Changing a nanobody against an acyl-CoA thioesterase

The target was an acyl-CoA thioesterase from Eubacteriales: MLFETKIKVRYQETDQMGIAHHSVYPIWYEEARTNFIKFCLNISYSEIEKIGILFPLSKLNCKYIKPALYEDILTIHTFLKNISPVKLEFEYKIYKNNELINTGYTEHPFVNKDFKLINLKKQNLELYNIINSAYKN

The starting binder was this nanobody: EVQLQASGGGLVQAGGSLRLSCAASRSLRSFFSVGWYRQAPGKQRELVASITGNVKTTYPDSVKGRFAISRDNAENTVYLQMNSLKPEDTAVYYCNTRTLTGEEFWGQGTQVTVSS

This is the structural model for those sequences.
Amino acid sequence: MLFETKIKVRYQETDQMGIAHHSVYPIWYEEARTNFIKFCLNISYSEIEKIGILFPLSKLNCKYIKPALYEDILTIHTFLKNISPVKLEFEYKIYKNNELINTGYTEHPFVNKDFKLINLKKQNLELYNIINSAYKN
Amino acid sequence: EVQLQASGGGLVQAGGSLRLSCAASRSLRSFFSVGWYRQAPGKQRELVASITGNVKTTYPDSVKGRFAISRDNAENTVYLQMNSLKPEDTAVYYCNTRTLTGEEFWGQGTQVTVSS
């Protein structure tokens, strides 16, 4: 399952050369991932947190192919790359005018509010099954 | 608070069709599950159709192949298309929404009566 998020590069996200800082891409991934969960699963991070589940970022890969410039309109394709009982993996592809400019990957273990690892399938079978259904579609 | 307005019930002959509508006062995207239940006199309320996590539709065997749930997010409306109706489908039909945290909201119900 794929979801598309559009962003516009803001002035404050760029350096003196008008190029987006490398550090803003994880923020764009987070927006795209949040949109994926909201619109593909009809749930929010706040709802997941209220049932005692967190999935913090444990691994980030970011590949910078071409620069993003102030006022560029970017399209972010977000993919659910994998789910297991213990973690969630996302993949991101960022395009400018149909040209690939960036790829990303994030890994998110499931943890409780004390940041101890949990098994999502045991903790909330319904949520696990819904995410797994979205992955297989 | 969430308000659900169910409509579209009525009297129909066996073999006929009806479409129920449930208008929500809030975006359908705010609910983990949306669906329809029914209750016949003297019986327990039972699931008729649901959409969960925007990816899974669920039907009991008694209606599978005859009923179809759908939603229109722009209209904030859930539909139940009921085909090949039988007298045993006679019941009050209720729309329902549920959040991931377990909070449920129910409509007032709409009567469906199927005559032979």
């Amino acid at each position: 399952m794929l979801f598309e998020t559009k962003i516009k590069v803001r002035y404050q996200e760029t350096d003196q050369m008008g190029i987006a800082h490398h550090s803003v891409y994880p923020i764009w991934y987070e927006e795209a991932r949040t949109n994926f969960i909201k619109f593909c699963l009809n749930i929010s991070y706040s709802e997941i947190e209220k049932i005692g589940i967190l999935f913090p970022l444990s691994k980030l890969n970011c590949k910078y192919i071409k620069p993003a410039l102030y006022e560029d309109i970017l399209t972010i394709h977000t993919f659910l790359k994998n789910i297991s009982p213990v973690k969630l993996e996302f993949e991101y592809k960022i395009y400018k005018n149909n040209e690939l400019i960036n790829t990303g990957y994030t890994e998110h273990p499931f943890v409780n509010k004390d940041f101890k690892l949990i098994n999502l399938k045991k903790q909330n079978l319904e949520l696990y099954n819904i995410i797994n259904s979205a992955y297989k579609n | 608070e969430v308000q659900l307005q169910a409509s579209g019930g009525g009297l129909v002959q066996a073999g006929g069709s009806l479409r129920l509508s449930c208008a929500a006062s809030r975006s359908l995207r705010s609910f983990f599950s949306v669906g329809w239940y029914r209750q016949a006199p003297g019986k327990q309320r039972e699931l008729v159709a649901s959409i969960t996590g925007n990816v899974k539709t669920t039907y009991p065997d008694s209606v599978k192949g005859r009923f179809a749930i759908s939603r229109d997010n722009a209209e904030n409306t859930v539909y139940l298309q009921m085909n090949s109706l039988k007298p045993e489908d006679t019941a009050v039909y209720y729309c329902n929404t549920r959040t991931l945290t377990g909070e449920e909201f129910w409509g007032q119900g709409t009567q469906v009566t199927v005559s032979s």

Residues are numbered sequentially along each chain, not by an antibody scheme. Every structure and every change in binding described here was computed, not measured.

The site was largely helical, formed mainly by target residues Phe39 to Ile51 and Glu126 to Ala134. From the binder's CDR1 loop, Arg29 met target Phe39, and Phe32 lay against target Ile43, Glu126 and Ile130. CDR2 gathered around target Ile130, while CDR3 covered target Glu47 to Ile51 and paired its Arg98 with target Glu126.

Trial 1 changed Arg29His in CDR1, and was predicted to be beneficial. The arginine had rested on target Phe39 and hydrogen-bonded to its backbone. The histidine still rested there but bonded to target Asn42, suggesting that a compact, polar ring suited both neighbours. This design became the current lead.

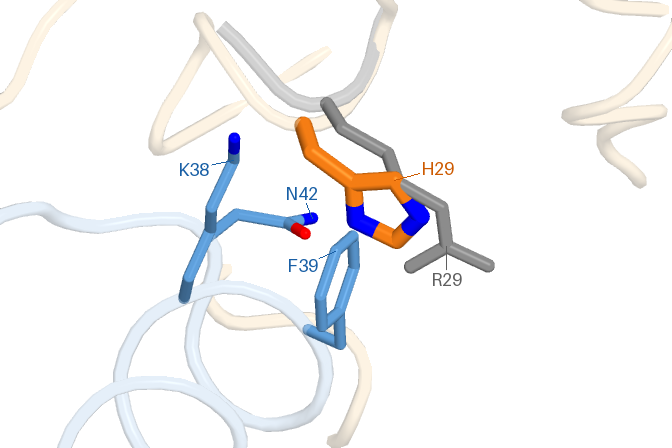
Arg29His is shown beside target Lys38, Phe39 and Asn42, with the old side chain gray, the new one orange and target residues blue. These views use one predicted model apiece and draw its polar contacts as dashes; a bond that most other predictions lack is treated as absent in the text.

Trial 2 combined Ser30Thr, Phe32Tyr and Lys56Glu, and was far inferior by the score. No reliable binding arrangement emerged. Binder Ser30 had only grazed the target and Lys56 had leaned on target Ile130, while Phe32 had sat among target Ile43, Glu126, Leu127 and Ile130. An added hydroxyl may have been unwelcome in that mostly nonpolar spot, though it was not tested alone.

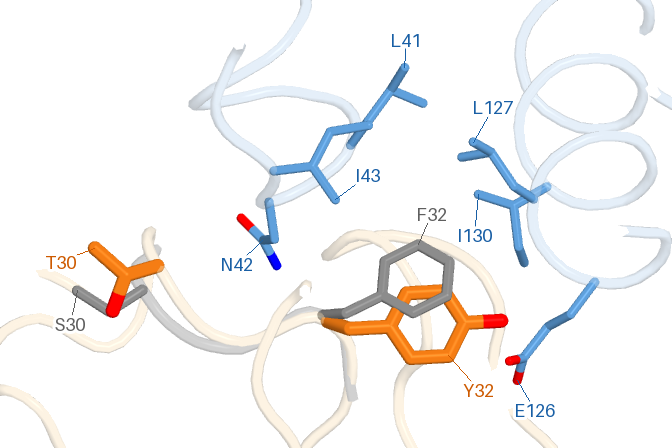
Phe32Tyr and Ser30Thr are laid onto the earlier pose, near target Ile43, Glu126, Leu127 and Ile130.

Trial 3 paired Val55Ile with Gly102Lys, and came out superior by the score. In CDR2, the larger isoleucine kept the valine's contacts with target Met1 and Ala134, and traded Ile130 for Ser133. Binder position 102 had no consistent partner before or after, while His29 gained a backbone hydrogen bond to target Lys38. A better fit at 55 was one possible explanation, and both changes were carried forward.

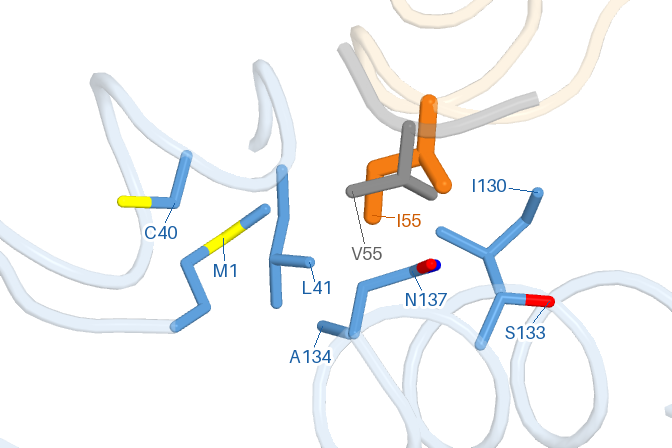
Val55Ile appears with target Met1, Ile130, Ser133 and Ala134.

Trial 4, Thr101Leu in CDR3, was predicted to be roughly neutral. Either side chain lay against target Glu47 and Lys50, so the extra hydrocarbon found no new partner. The current lead kept its threonine.

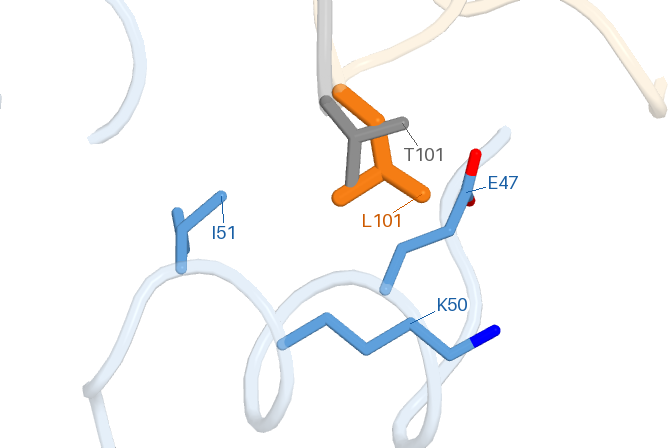
Thr101Leu is drawn beside target Glu47, Lys50 and Ile51.

Trial 5 introduced Phe31Pro, Thr52Ile and Gly53Val, a set predicted to be strongly deleterious. The binder could no longer be placed with confidence. Its Thr52 had touched target Ile130, and Phe31 and Gly53 had brushed target Asn42. Proline restricts a backbone and valine needs more room than glycine, so distorted loops or crowding were plausible causes.

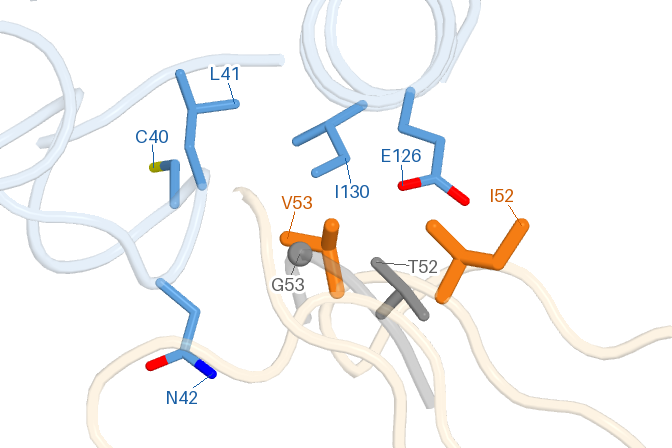
Gly53Val and Thr52Ile are shown near target Cys40, Leu41, Asn42 and Ile130.

Trial 6 brought together Ser33Val, Lys56Glu and Thr101Leu, and was superior by the score. Binder Glu56 retained the contact with target Ile130 and added packing and a hydrogen bond with Ser133, whose hydroxyl is a natural partner for a carboxylate. Binder Ile55 also reached target Ile130. Position 33 still had no stable contact, and Leu101 kept the threonine's neighbours. The new bond offered the likeliest explanation, although Val33 could have acted indirectly. All three changes entered the current lead.

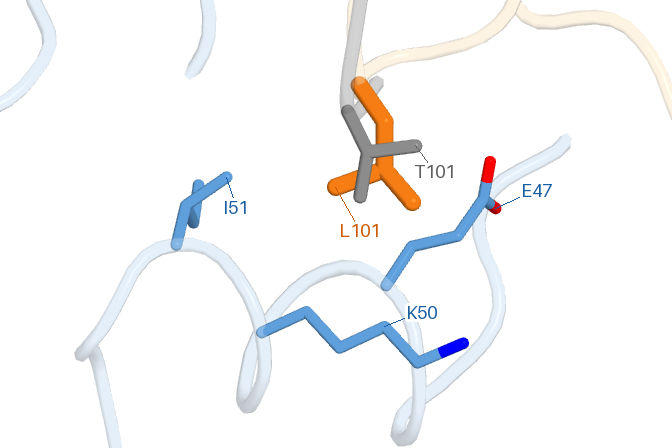
Thr101Leu appears against target Glu47, Lys50 and Ile51.

Trial 7 tested Leu28Phe, Ile55Asn and Leu100Gly, and the result was far inferior by the score. There was no dependable model of the complex. Binder Leu28 had been peripheral, but Ile55 had covered target Met1, Ile130, Ser133 and Ala134, and Leu100 had nestled among target Ile43, Glu47, Ile48 and Ile51. Removing hydrophobic side chains from both patches probably cost too much.

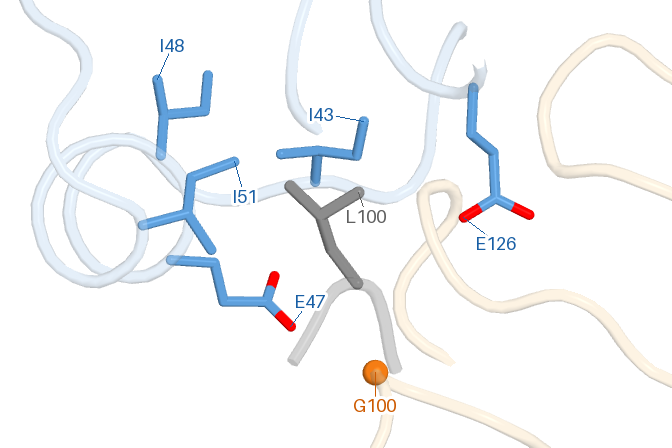
Leu100Gly is overlaid on the earlier pose, with target Ile43, Glu47, Ile48 and Ile51.

In trial 8, His29Asn, Thr52Arg and Leu100Met were together predicted to be highly deleterious. The binder's position became uncertain. The changes removed the ring on target Phe39, put a long, charged side chain by target Ile130, and offered target Ile43 and Ile51 a more flexible partner. Any of these could have contributed.

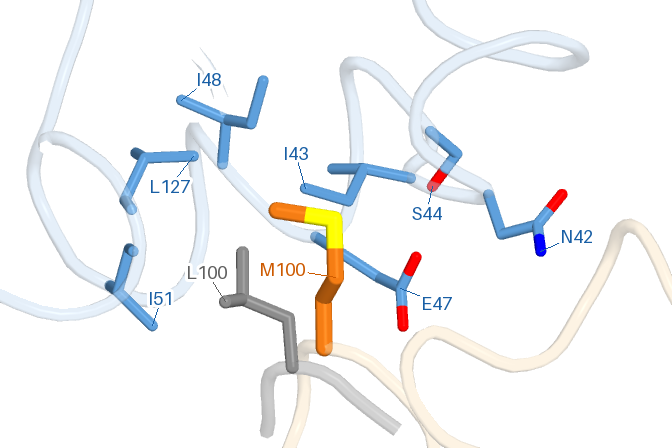
Leu100Met is placed on the earlier pose, among target Ile43, Glu47, Ile48 and Ile51.

Trial 9, with Phe32Ile, Gly53Leu and Arg98Tyr, was inferior by the score, and by a wide margin. No convincing complex was found. Tyrosine could not reproduce the salt bridge from binder Arg98 to target Glu126, isoleucine lacked the flat ring that had met target Ile43 and Ile130, and leucine may have crowded position 53.

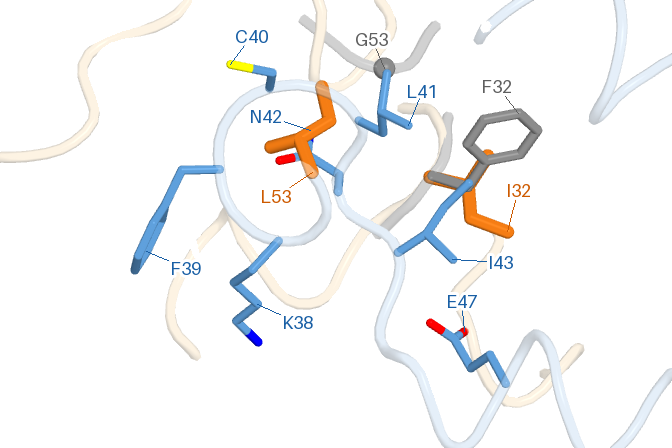
Phe32Ile and Gly53Leu are laid onto the earlier pose, near target Cys40, Leu41, Asn42 and Ile43.

Trial 10 made the changes Ser30Asp, Leu100Ile and Glu104Gln, which were predicted to be beneficial. Where the serine had only skimmed target Lys38, the negatively charged aspartate formed a salt bridge. Binder Ile100 held on to target Ile43, Glu47 and Ile51 but lost Ile48, and position 104 remained without a regular contact. The backbone of binder Gly53 also gained a hydrogen bond to target Asn42. The new polar links may have explained the gain, and all three changes were kept.

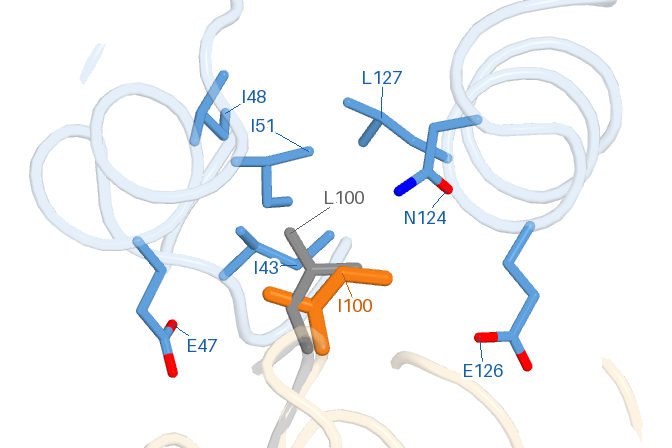
Leu100Ile is shown with target Ile43, Glu47, Ile48 and Ile51.

Trial 11 combined Phe31Tyr, Gly53Asn and Ile55Val, and was far inferior to the current lead by the score. Its placement was unresolved. Valine at 55 had been accommodated in earlier designs, and Phe31 had little contact with the target. Suspicion therefore fell on replacing Gly53, whose backbone bond to target Asn42 may have required glycine's small size or flexibility.

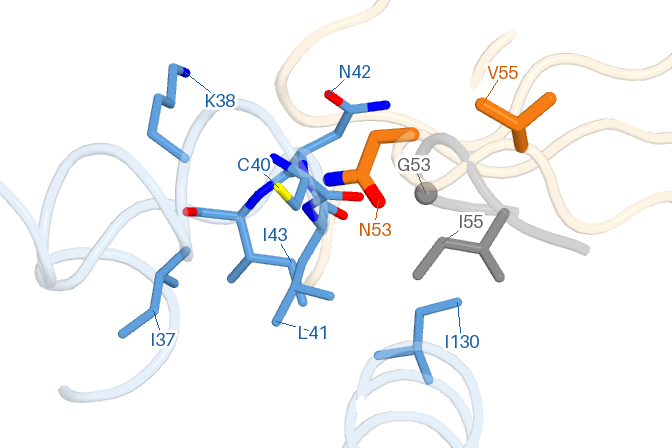
Ile55Val and Gly53Asn are overlaid on the earlier pose, beside target Cys40, Leu41, Asn42 and Ile130.

For trial 12, Thr52Val, Asn54His and Thr99Ser, the predicted effect was strongly deleterious. Binder Asn54 had hydrogen-bonded to the backbones of target Phe39 and Cys40 and pressed against Cys40, whereas histidine made only glancing contact. Val52 still met target Ile130, and position 99 stayed marginal. Nearby, binder Ile100 picked up target Glu126 and Leu101 lost target Glu47. The missing hydrogen bonds seemed the most likely cause.

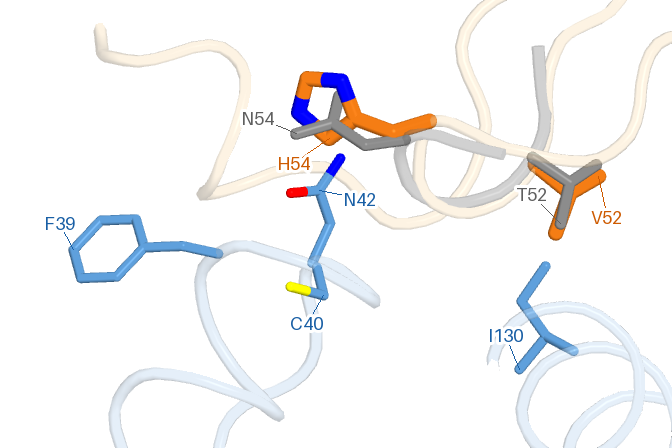
Asn54His and Thr52Val appear with target Phe39, Cys40, Asn42 and Ile130.

Trial 13 changed Ile55Met alone, and was far inferior by the score. That one substitution left no trustworthy binding arrangement. Methionine is hydrophobic too, so the patch of target Met1, Ile130, Ser133 and Ala134 apparently preferred the compact, beta-branched shape shared by isoleucine and valine.

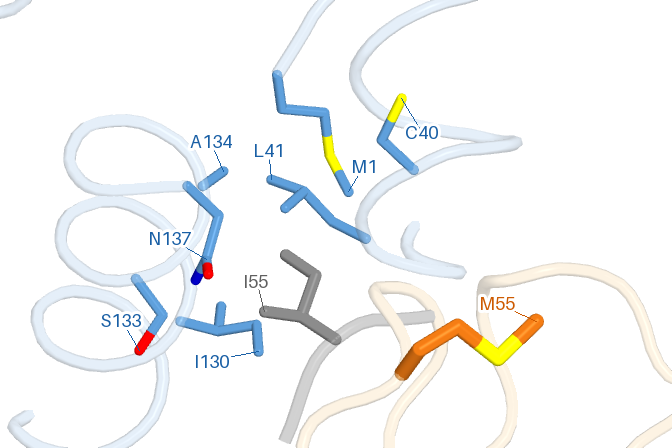
Ile55Met is placed on the earlier pose, with target Met1, Ile130, Ser133 and Ala134.

Trial 14 introduced His29Gln, Ile55His and Lys102Arg, and was predicted to be severely deleterious. The complex could not be modelled reliably. In the current lead, His29 bonded to target Lys38, Phe39 and Asn42, and Lys102 by now formed a salt bridge with target Glu126. Arginine preserved that charge, so disturbing the His29 network or putting a polar ring at 55 looked more suspect.

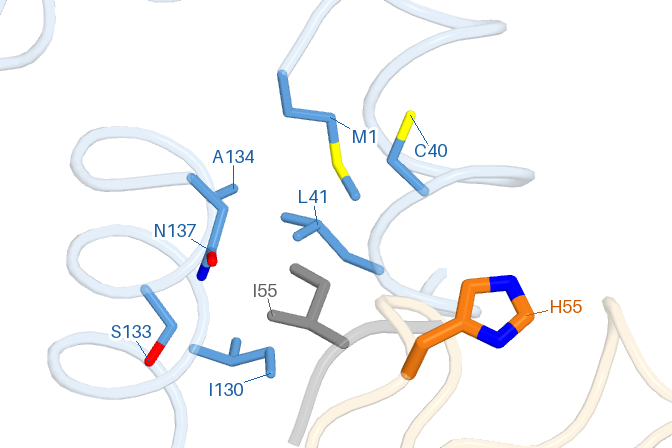
Ile55His is laid onto the earlier pose, near target Met1, Ile130, Ser133 and Ala134.

Trial 15 paired Phe31Leu with Phe32Ile, and by the score it was greatly inferior. The binder had no well-defined position. Its Phe31 had merely brushed target Asn42, so the loss of the Phe32 ring from target Ile43, Glu126 and Ile130 was the more direct explanation, though Phe31 might have supported the loop.

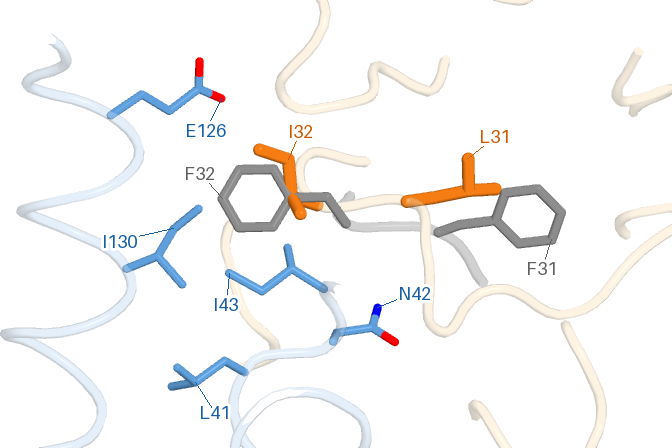
Phe32Ile and Phe31Leu are shown beside target Asn42, Ile43, Glu126 and Ile130.

Trial 16 tested Gly53Phe and Leu101Met, a pair predicted to be very deleterious. Again no credible arrangement resulted. Binder position 101 had accepted both threonine and leucine against target Glu47 and Lys50, which pointed tentatively to the bulky ring at 53, where the backbone had approached target Asn42.

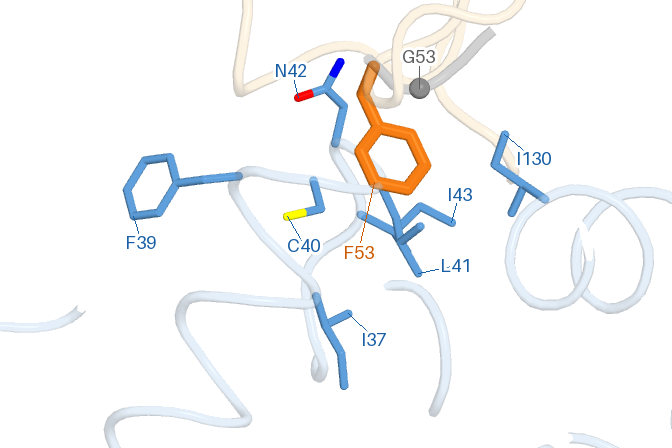
Gly53Phe is overlaid on the earlier pose, with target Phe39, Cys40, Leu41 and Asn42.

The best design was therefore the one from trial 10, far superior to the start by the score and with a confidently predicted interface. It carried Arg29His, Ser30Asp, Ser33Val, Val55Ile, Lys56Glu, Leu100Ile, Thr101Leu, Gly102Lys and Glu104Gln.

Its sequence was: EVQLQASGGGLVQAGGSLRLSCAASRSLHDFFVVGWYRQAPGKQRELVASITGNIETTYPDSVKGRFAISRDNAENTVYLQMNSLKPEDTAVYYCNTRTILKEQFWGQGTQVTVSS

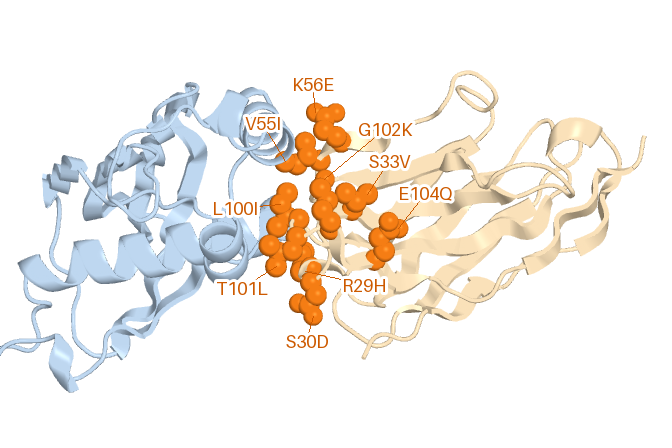
The whole final complex is shown with the target pale blue, the binder pale orange and the side chains that differ from the start as orange spheres.

Against this target, the predictions favored closely shaped hydrophobic contacts: phenylalanine at binder position 32 for target Ile43 and Ile130, a beta-branched side chain at 55 for target Met1 and Ala134, and isoleucine or leucine at 100 for target Ile43 and Ile51. Around these they favored polar partners, with binder His29, Gly53 and Asn54 hydrogen-bonding along target Lys38 to Asn42, Asp30 facing target Lys38, Glu56 facing target Ser133, and positive charges at 98 and 102 facing target Glu126. Position 101 accepted threonine or leucine. The clearest thing to avoid was methionine at 55. On the less direct evidence of combined changes, the predictions also disfavored polar residues at 55, any side chain at 53, glycine at 100, and replacing Phe32, Thr52 or Asn54.